A tyrosine on a loop of the target, an acyl-CoA synthetase from Mycobacterium tuberculosis, sits against two helices of an 86-residue minibinder. The structures here are computed, so every effect on binding is a prediction rather than a measurement.

Target sequence: MVRTARGMVYTEPVTNALGLITGVDLAVTYGVLVRGRHVAVSAVTLLPGATITAADLTEAVASMPVGLGPDIVHVVPQLTLSGTYRPTVSALRANGIPKAGRQAWYFNSGGNEYRRLTPAVRTELTGQHRRGNA

Starting binder, the initial baseline: SEREERKAFLYKSGYASFAAAVNLSKDLRYAAEDYIKAIKSGAPKEEIERLKKIVEETIEEIAAHLAIIKVLETYPEWPEVAKTFQ

A model of the two together, with the target as the first chain:
Amino acid sequence: MVRTARGMVYTEPVTNALGLITGVDLAVTYGVLVRGRHVAVSAVTLLPGATITAADLTEAVASMPVGLGPDIVHVVPQLTLSGTYRPTVSALRANGIPKAGRQAWYFNSGGNEYRRLTPAVRTELTGQHRRGNA
Amino acid sequence: SEREERKAFLYKSGYASFAAAVNLSKDLRYAAEDYIKAIKSGAPKEEIERLKKIVEETIEEIAAHLAIIKVLETYPEWPEVAKTFQ
Repeated sequence: MVRTARGMVYTEPVTNALGLITGVDLAVTYGVLVRGRHVAVSAVTLLPGATITAADLTEAVASMPVGLGPDIVHVVPQLTLSGTYRPTVSALRANGIPKAGRQAWYFNSGGNEYRRLTPAVRTELTGQHRRGNA
Repeated sequence: SEREERKAFLYKSGYASFAAAVNLSKDLRYAAEDYIKAIKSGAPKEEIERLKKIVEETIEEIAAHLAIIKVLETYPEWPEVAKTFQ
């Protein structure tokens, strides 16, 4: 589980929900510590030739009977499996918040939907602005 | 109402078991592929037995989730709720 600014994100339910999306192969959900607070991030791999959209993510999370979705979702080319055949997160967590781009999305609380992760949003999530901290 | 409460229960339980079974089937695919590779390459007996146990345990986990869904199917409200899993 990941304690985020939006509340508790339970990693297994989120991972399972993302895995139901057509075109998603494997998924994993983990916490990234950013200035004393966790951000919930999911990484997914895709089947060959598949794509996913912000709408696919929004629908998948809305279909969950309970709980919060991840703050960020991104596509990765592959996931490393442990000896028990579970995706591992150590390298993903160490890389921090994913880069902005066409295969990364964030959850917009105001619209209750996923949107493309832009550089401006990524900067806000990582807390790289210093205005208002005095 | 009790009917709406049963529908909510069926959705929550059915979704959880359905999603788990689907995702376990992906884990099973990767484990089974490695089990077959291990046999073909003549891997140590201990590794072959380890992989076999993982495959068998994953099959049992999937079967347990399918058994839950089979119970949920006995409720009159199930057909209506199942349509929403698309």

## Mutant 1: K12F/A20P/R29N

In binder helix 1, Lys12 rests on target Pro65, Ala20 grazes Asn16, and Arg29 forms a salt bridge with Asp25. Predicted binding is much weaker, and the baseline stays. No reliable pose emerges. Asparagine cannot replace the arginine's charge, which may contribute.

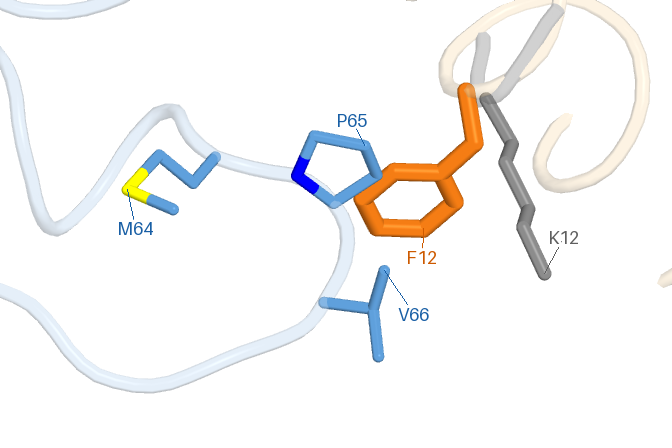
K12F (old side chain gray, new orange) on the baseline pose, beside target Met64, Pro65 and Val66 (blue). Each close-up shows one of several predicted models, with close polar atoms joined by dashes; a bond that most other predictions lack is treated as absent in the text.

## Mutant 2: N23H/D34Y

Binder Asn23 hydrogen-bonds to the target's Asn16 backbone, and binder Asp34 to target Tyr85. The pair is predicted to be very harmful and is dropped. The binder's placement becomes uncertain, perhaps because rings fit poorly where short polar groups sat.

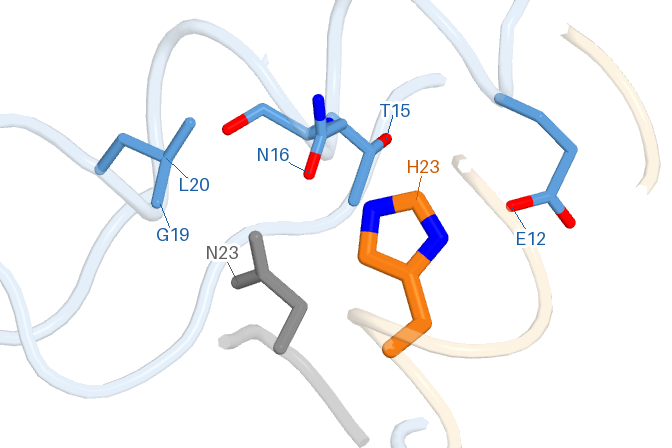
N23H near target Asn16, Gly19 and Leu20.

## Mutant 3: K26M/D27N

Binder Lys26 hydrogen-bonds to the target backbone at Gly19, Val24 and Asp25, while Asp27 only brushes Leu26, Tyr85 and Arg86. Predicted binding is sharply reduced, so neither mutation is kept. No dependable complex results, plausibly because methionine has no amino group to offer the backbone carbonyls.

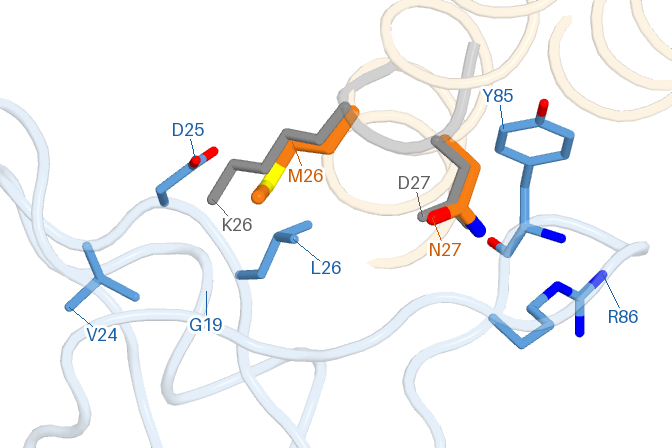
K26M/D27N on the baseline pose, with target Gly19, Val24, Asp25 and Tyr85.

## Mutant 4: F18E/A19M/Y30N

Binder Phe18 has no consistent partner, and Ala19 lies against target Asn16 and Leu20. Binder Tyr30 hydrogen-bonds to target Asp25 and contacts Leu26, Leu81 and Tyr85. The modelled interface deteriorates badly, and the set is discarded. The pose is unresolved, though asparagine seems too small to cover the tyrosine's hydrophobic patch.

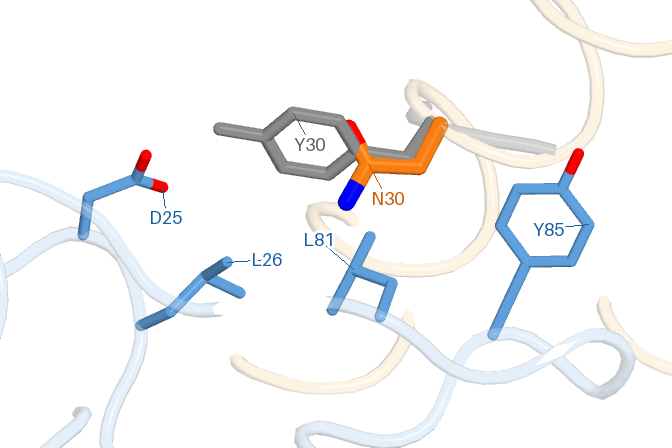
Y30N on the baseline pose, among target Asp25, Leu26, Leu81 and Tyr85.

## Mutant 5: K12E/I54A

Binder Lys12 touches target Pro65, and Ile54, in helix 2, leans on target Tyr85. These mutations are expected to hurt greatly and go no further. The model finds no convincing arrangement. Reversing the charge or removing nonpolar cover from Tyr85 could be responsible.

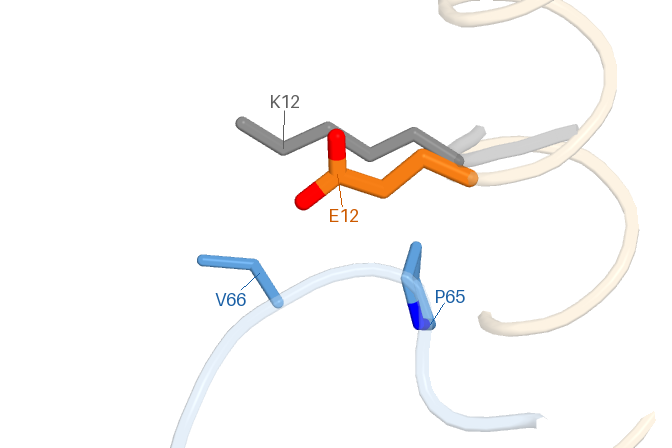
K12E on the baseline pose, by target Pro65 and Val66.

## Mutant 6: R29H/Y30H/R50Y

Binder Arg29 and Tyr30 both engage target Asp25, and Arg50 hydrogen-bonds to the target's Gly83 backbone. Predicted binding is far weaker, leaving the baseline in place. There is no trustworthy pose. Shorter, mostly neutral histidines probably serve Asp25 poorly.

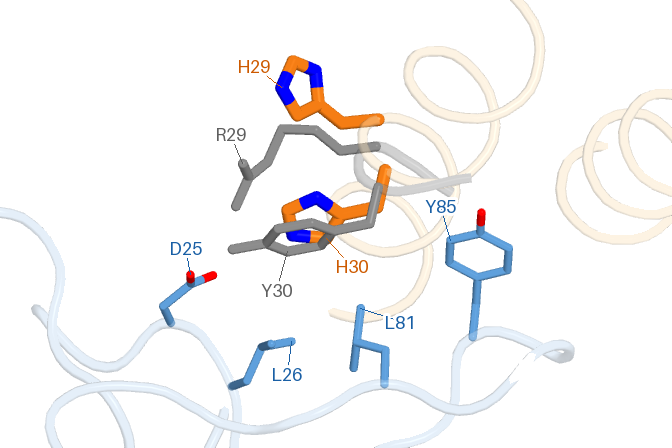
R29H/Y30H on the baseline pose, near target Asp25, Leu26, Leu81 and Tyr85.

## Mutant 7: K12L/A31F

Binder Lys12 and Ala31 meet target Pro65 and Tyr85, respectively. The combination is predicted to be severely harmful and is rejected. The binder has no well-defined position. Phenylalanine may crowd Tyr85, although losing the lysine could matter as much.

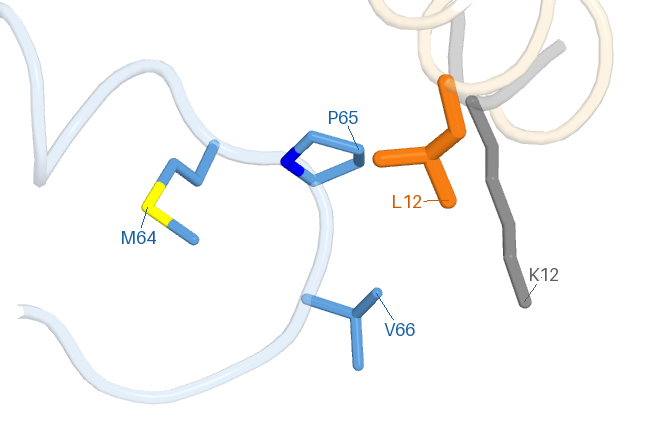
K12L on the baseline pose, next to target Met64, Pro65 and Val66.

## Mutant 8: Y11H/S13A/T58F

Binder Tyr11 hydrogen-bonds to the target's Ser63 backbone and lies on Pro65, whereas Ser13 and Thr58 lack lasting contacts. The modelled interface improves, and this becomes the baseline.

Binder His11 keeps the Pro65 contact without the hydrogen bond, Ala13 stays free, and Phe58 settles against target Tyr85 and Arg86. Binder Lys12 gains target Val66 and Asn23 gains Gly19, while Tyr30 loses Tyr85. The added aromatic packing is a plausible cause, but no mutant isolates it.

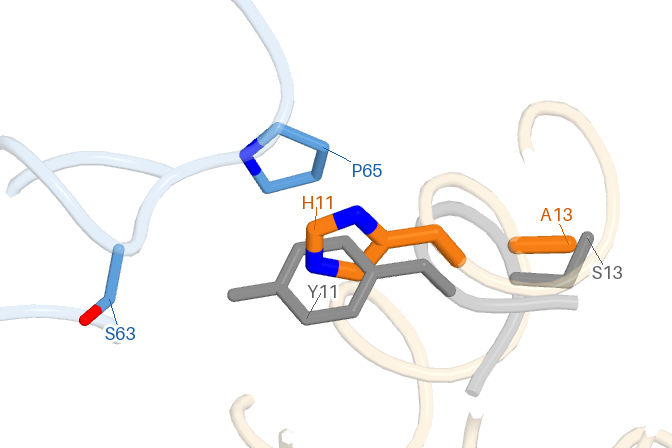
Y11H/S13A with target Ser63 and Pro65.

## Mutant 9: A19H/A20H/E61Y

Binder Ala19 contacts target Asn16 and Leu20, Ala20 skims Asn16, and Glu61 now forms a salt bridge with Arg86. Predicted binding is greatly reduced, so the baseline holds. No credible pose remains. As with methionine in mutant 4, a large residue at position 19 may not fit.

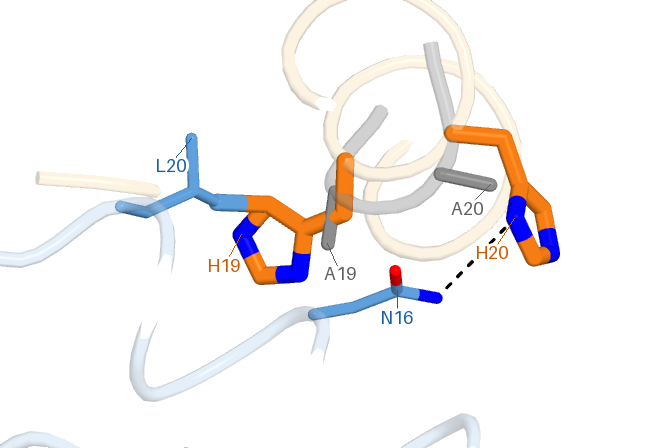
A19H/A20H facing target Asn16 and Leu20.

## Mutant 10: A31P/E33K

Binder Ala31 touches target Tyr85, and Glu33 has no regular partner. The pair is expected to help and joins the baseline.

Binder Pro31 still meets target Tyr85, and Lys33 makes no persistent contact. Binder Tyr30 regains Tyr85 and Ile54 adds Thr84, though Lys26 loses its bond to the Asp25 backbone. Proline's compact ring may suit the tyrosine, but the charge reversal could also contribute.

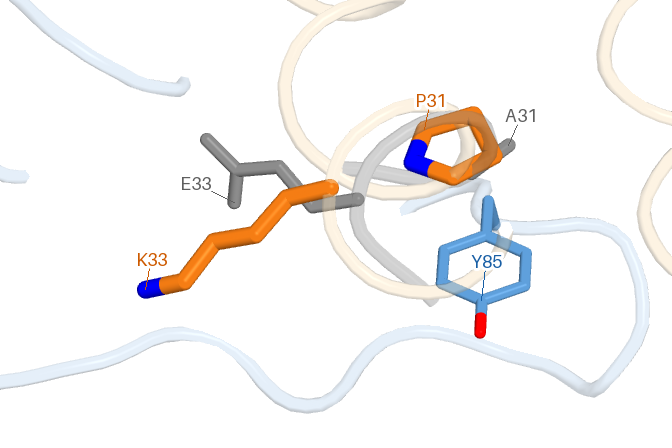
A31P/E33K with target Tyr85.

## Mutant 11: L24I/E61N

Binder Leu24 grazes target Arg86, and Glu61 pairs with that arginine while lying near the like-charged Glu12. Predicted binding is essentially unchanged, and the baseline is retained. Neither new residue holds a contact, and binder Ile54 and Phe58 lose target Thr84 and Arg86, respectively. Relief from repulsion may offset the missing salt bridge.

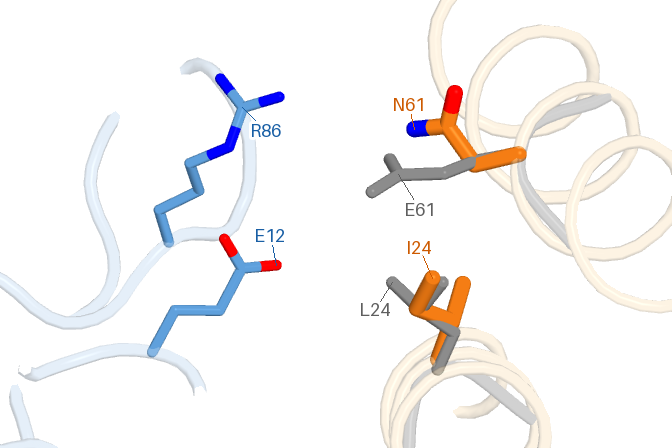
L24I/E61N near target Glu12 and Arg86.

## Mutant 12: Y15F/D27Y

Binder Tyr15 nestles among target Leu20, Ser63, Met64 and Pro65, and Asp27 now brushes Asp25 and Leu26. Predicted binding is weaker, and both mutations are dropped.

Binder Phe15 trades target Ser63 for Ala17. Binder Tyr27 contacts target Leu26 and Pro87 and hydrogen-bonds to the Ala27 backbone, but binder Asn23 and Tyr30 lose packing against Asn16 and Asp25. The missing hydroxyl or the added bulk may unsettle the fit.

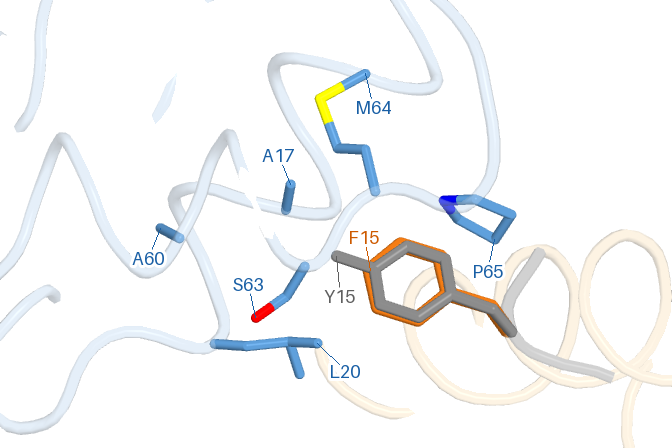
Y15F among target Ala17, Leu20, Ser63, Met64 and Pro65.

## Mutant 13: A20N/R29Y/L51M

Binder Ala20 lies lightly on target Asn16, Arg29 pairs with Asp25, and Leu51 contacts Tyr85. The modelled interface deteriorates markedly, and the set is not adopted.

The binder shifts: Asn20 just reaches target Thr11, while Tyr29 and Met51 have no stable partners. Binder Lys12, Tyr15 and Asn23 lose target Val66, Met64 and Asn16, respectively. Removing the Asp25 salt bridge, as in mutants 1 and 6, is a likely factor.

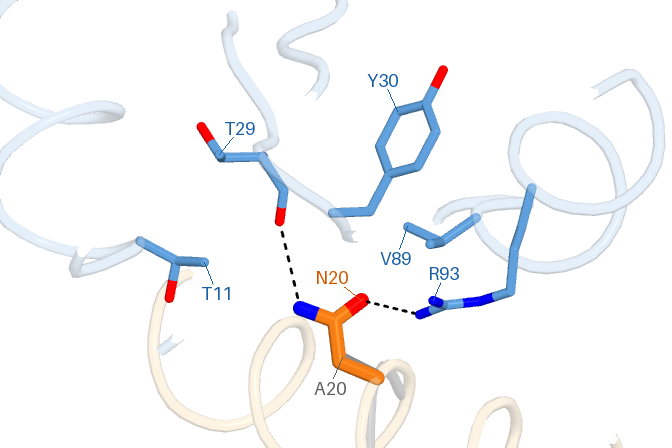
A20N, with the baseline binder laid onto the new pose, near target Thr11, Thr29 and Tyr30.

## Mutant 14: F18M/E61R

Binder Phe18 now touches target Leu20, and Glu61 sits between Glu12 and Arg86. The pair is predicted to be harmless but is not carried forward. Binder Met18 loses the contact, Arg61 lies near the like-charged target Arg86, and Ala19 and Ile54 lose Asn16 and Thr84. Both mutated positions appear peripheral.

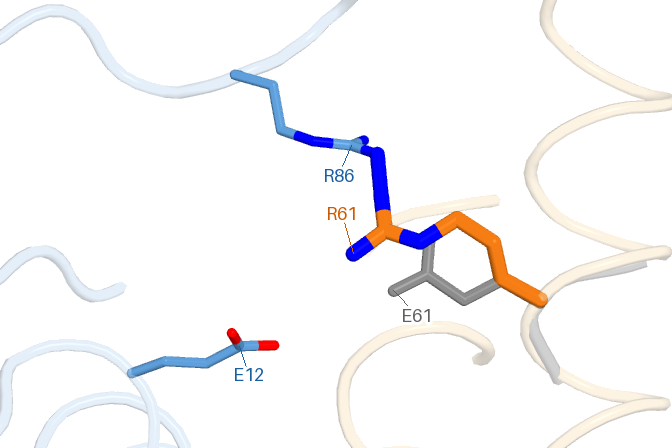
E61R with target Glu12 and Arg86.

## Mutant 15: Y15V/I54T

Binder Tyr15 spans target Leu20 and Ser63 to Pro65, while Ile54 covers Thr84 and Tyr85. Predicted binding is much weaker, so the baseline stands.

Binder Val15 reaches only target Pro65, whereas Thr54 keeps the old partners. Binder His11 loses Pro65, and Arg50 its bond to Gly83. Valine probably underfills the site, and threonine's polarity may add to the cost.

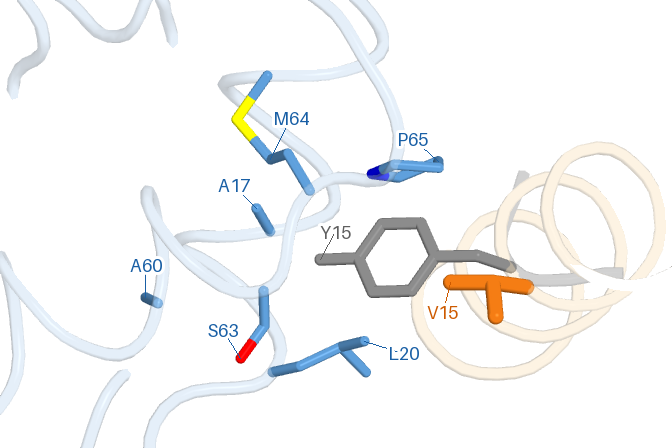
Y15V with target Leu20, Ser63, Met64 and Pro65.

## Mutant 16: A20P/L51F/E61D

Binder Ala20 grazes target Asn16, Leu51 meets Tyr85, and Glu61 pairs with Arg86. Predicted binding is about the same, and the baseline remains.

Binder Pro20 packs against target Asn16, Phe51 keeps Tyr85, and Asp61 has no steady partner. Binder Ala19 and Asn23 lose packing on Asn16, and Ile54 on Thr84. Proline is tolerated here, suggesting that the other mutations mattered more in mutant 1.

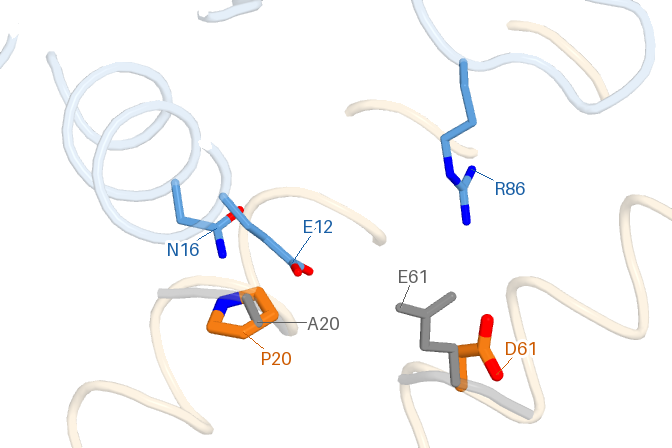
A20P/E61D with target Glu12, Asn16 and Arg86.

## What the predictions favor

The best design is mutant 10, carrying Y11H/S13A/A31P/E33K/T58F. Its predicted binding is far stronger than the starting binder's, and its interface is modelled with confidence.

Final binder: SEREERKAFLHKAGYASFAAAVNLSKDLRYPAKDYIKAIKSGAPKEEIERLKKIVEEFIEEIAAHLAIIKVLETYPEWPEVAKTFQ

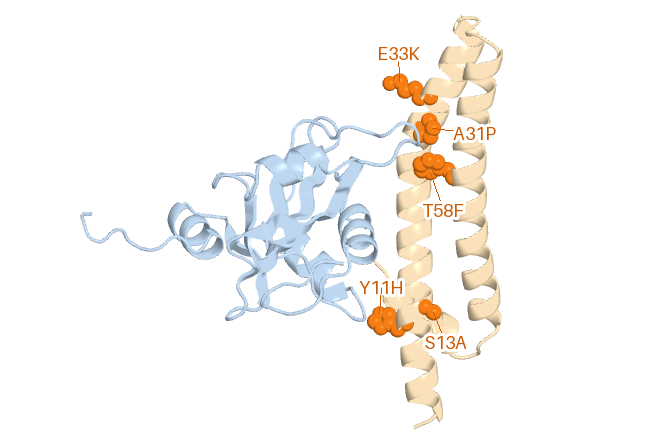
The final complex, with the target pale blue, the binder pale orange and mutated side chains as orange spheres.

Because mutations came in groups, individual preferences are inferences. Around target Tyr85, the predictions favor a compact residue at binder position 31, hydrophobic side chains at 51 and 54, an aromatic ring at 58 and the hydrogen-bonding Asp34. Target Asp25 and its neighboring backbone suit binder Lys26 and Arg29, with Tyr30 supplying both a hydroxyl and hydrophobic cover. The target's Leu20 and Pro65 surface favors a large aromatic at binder position 15, preferably tyrosine, with Lys12 nearby and a small residue at 19.

Binder positions 18, 24 and 61 look more permissive. The changes to avoid are removing the positive charges at 12, 26 and 29, shrinking 15, 30 or 54, and adding bulk at 19, 23, 31 or 34.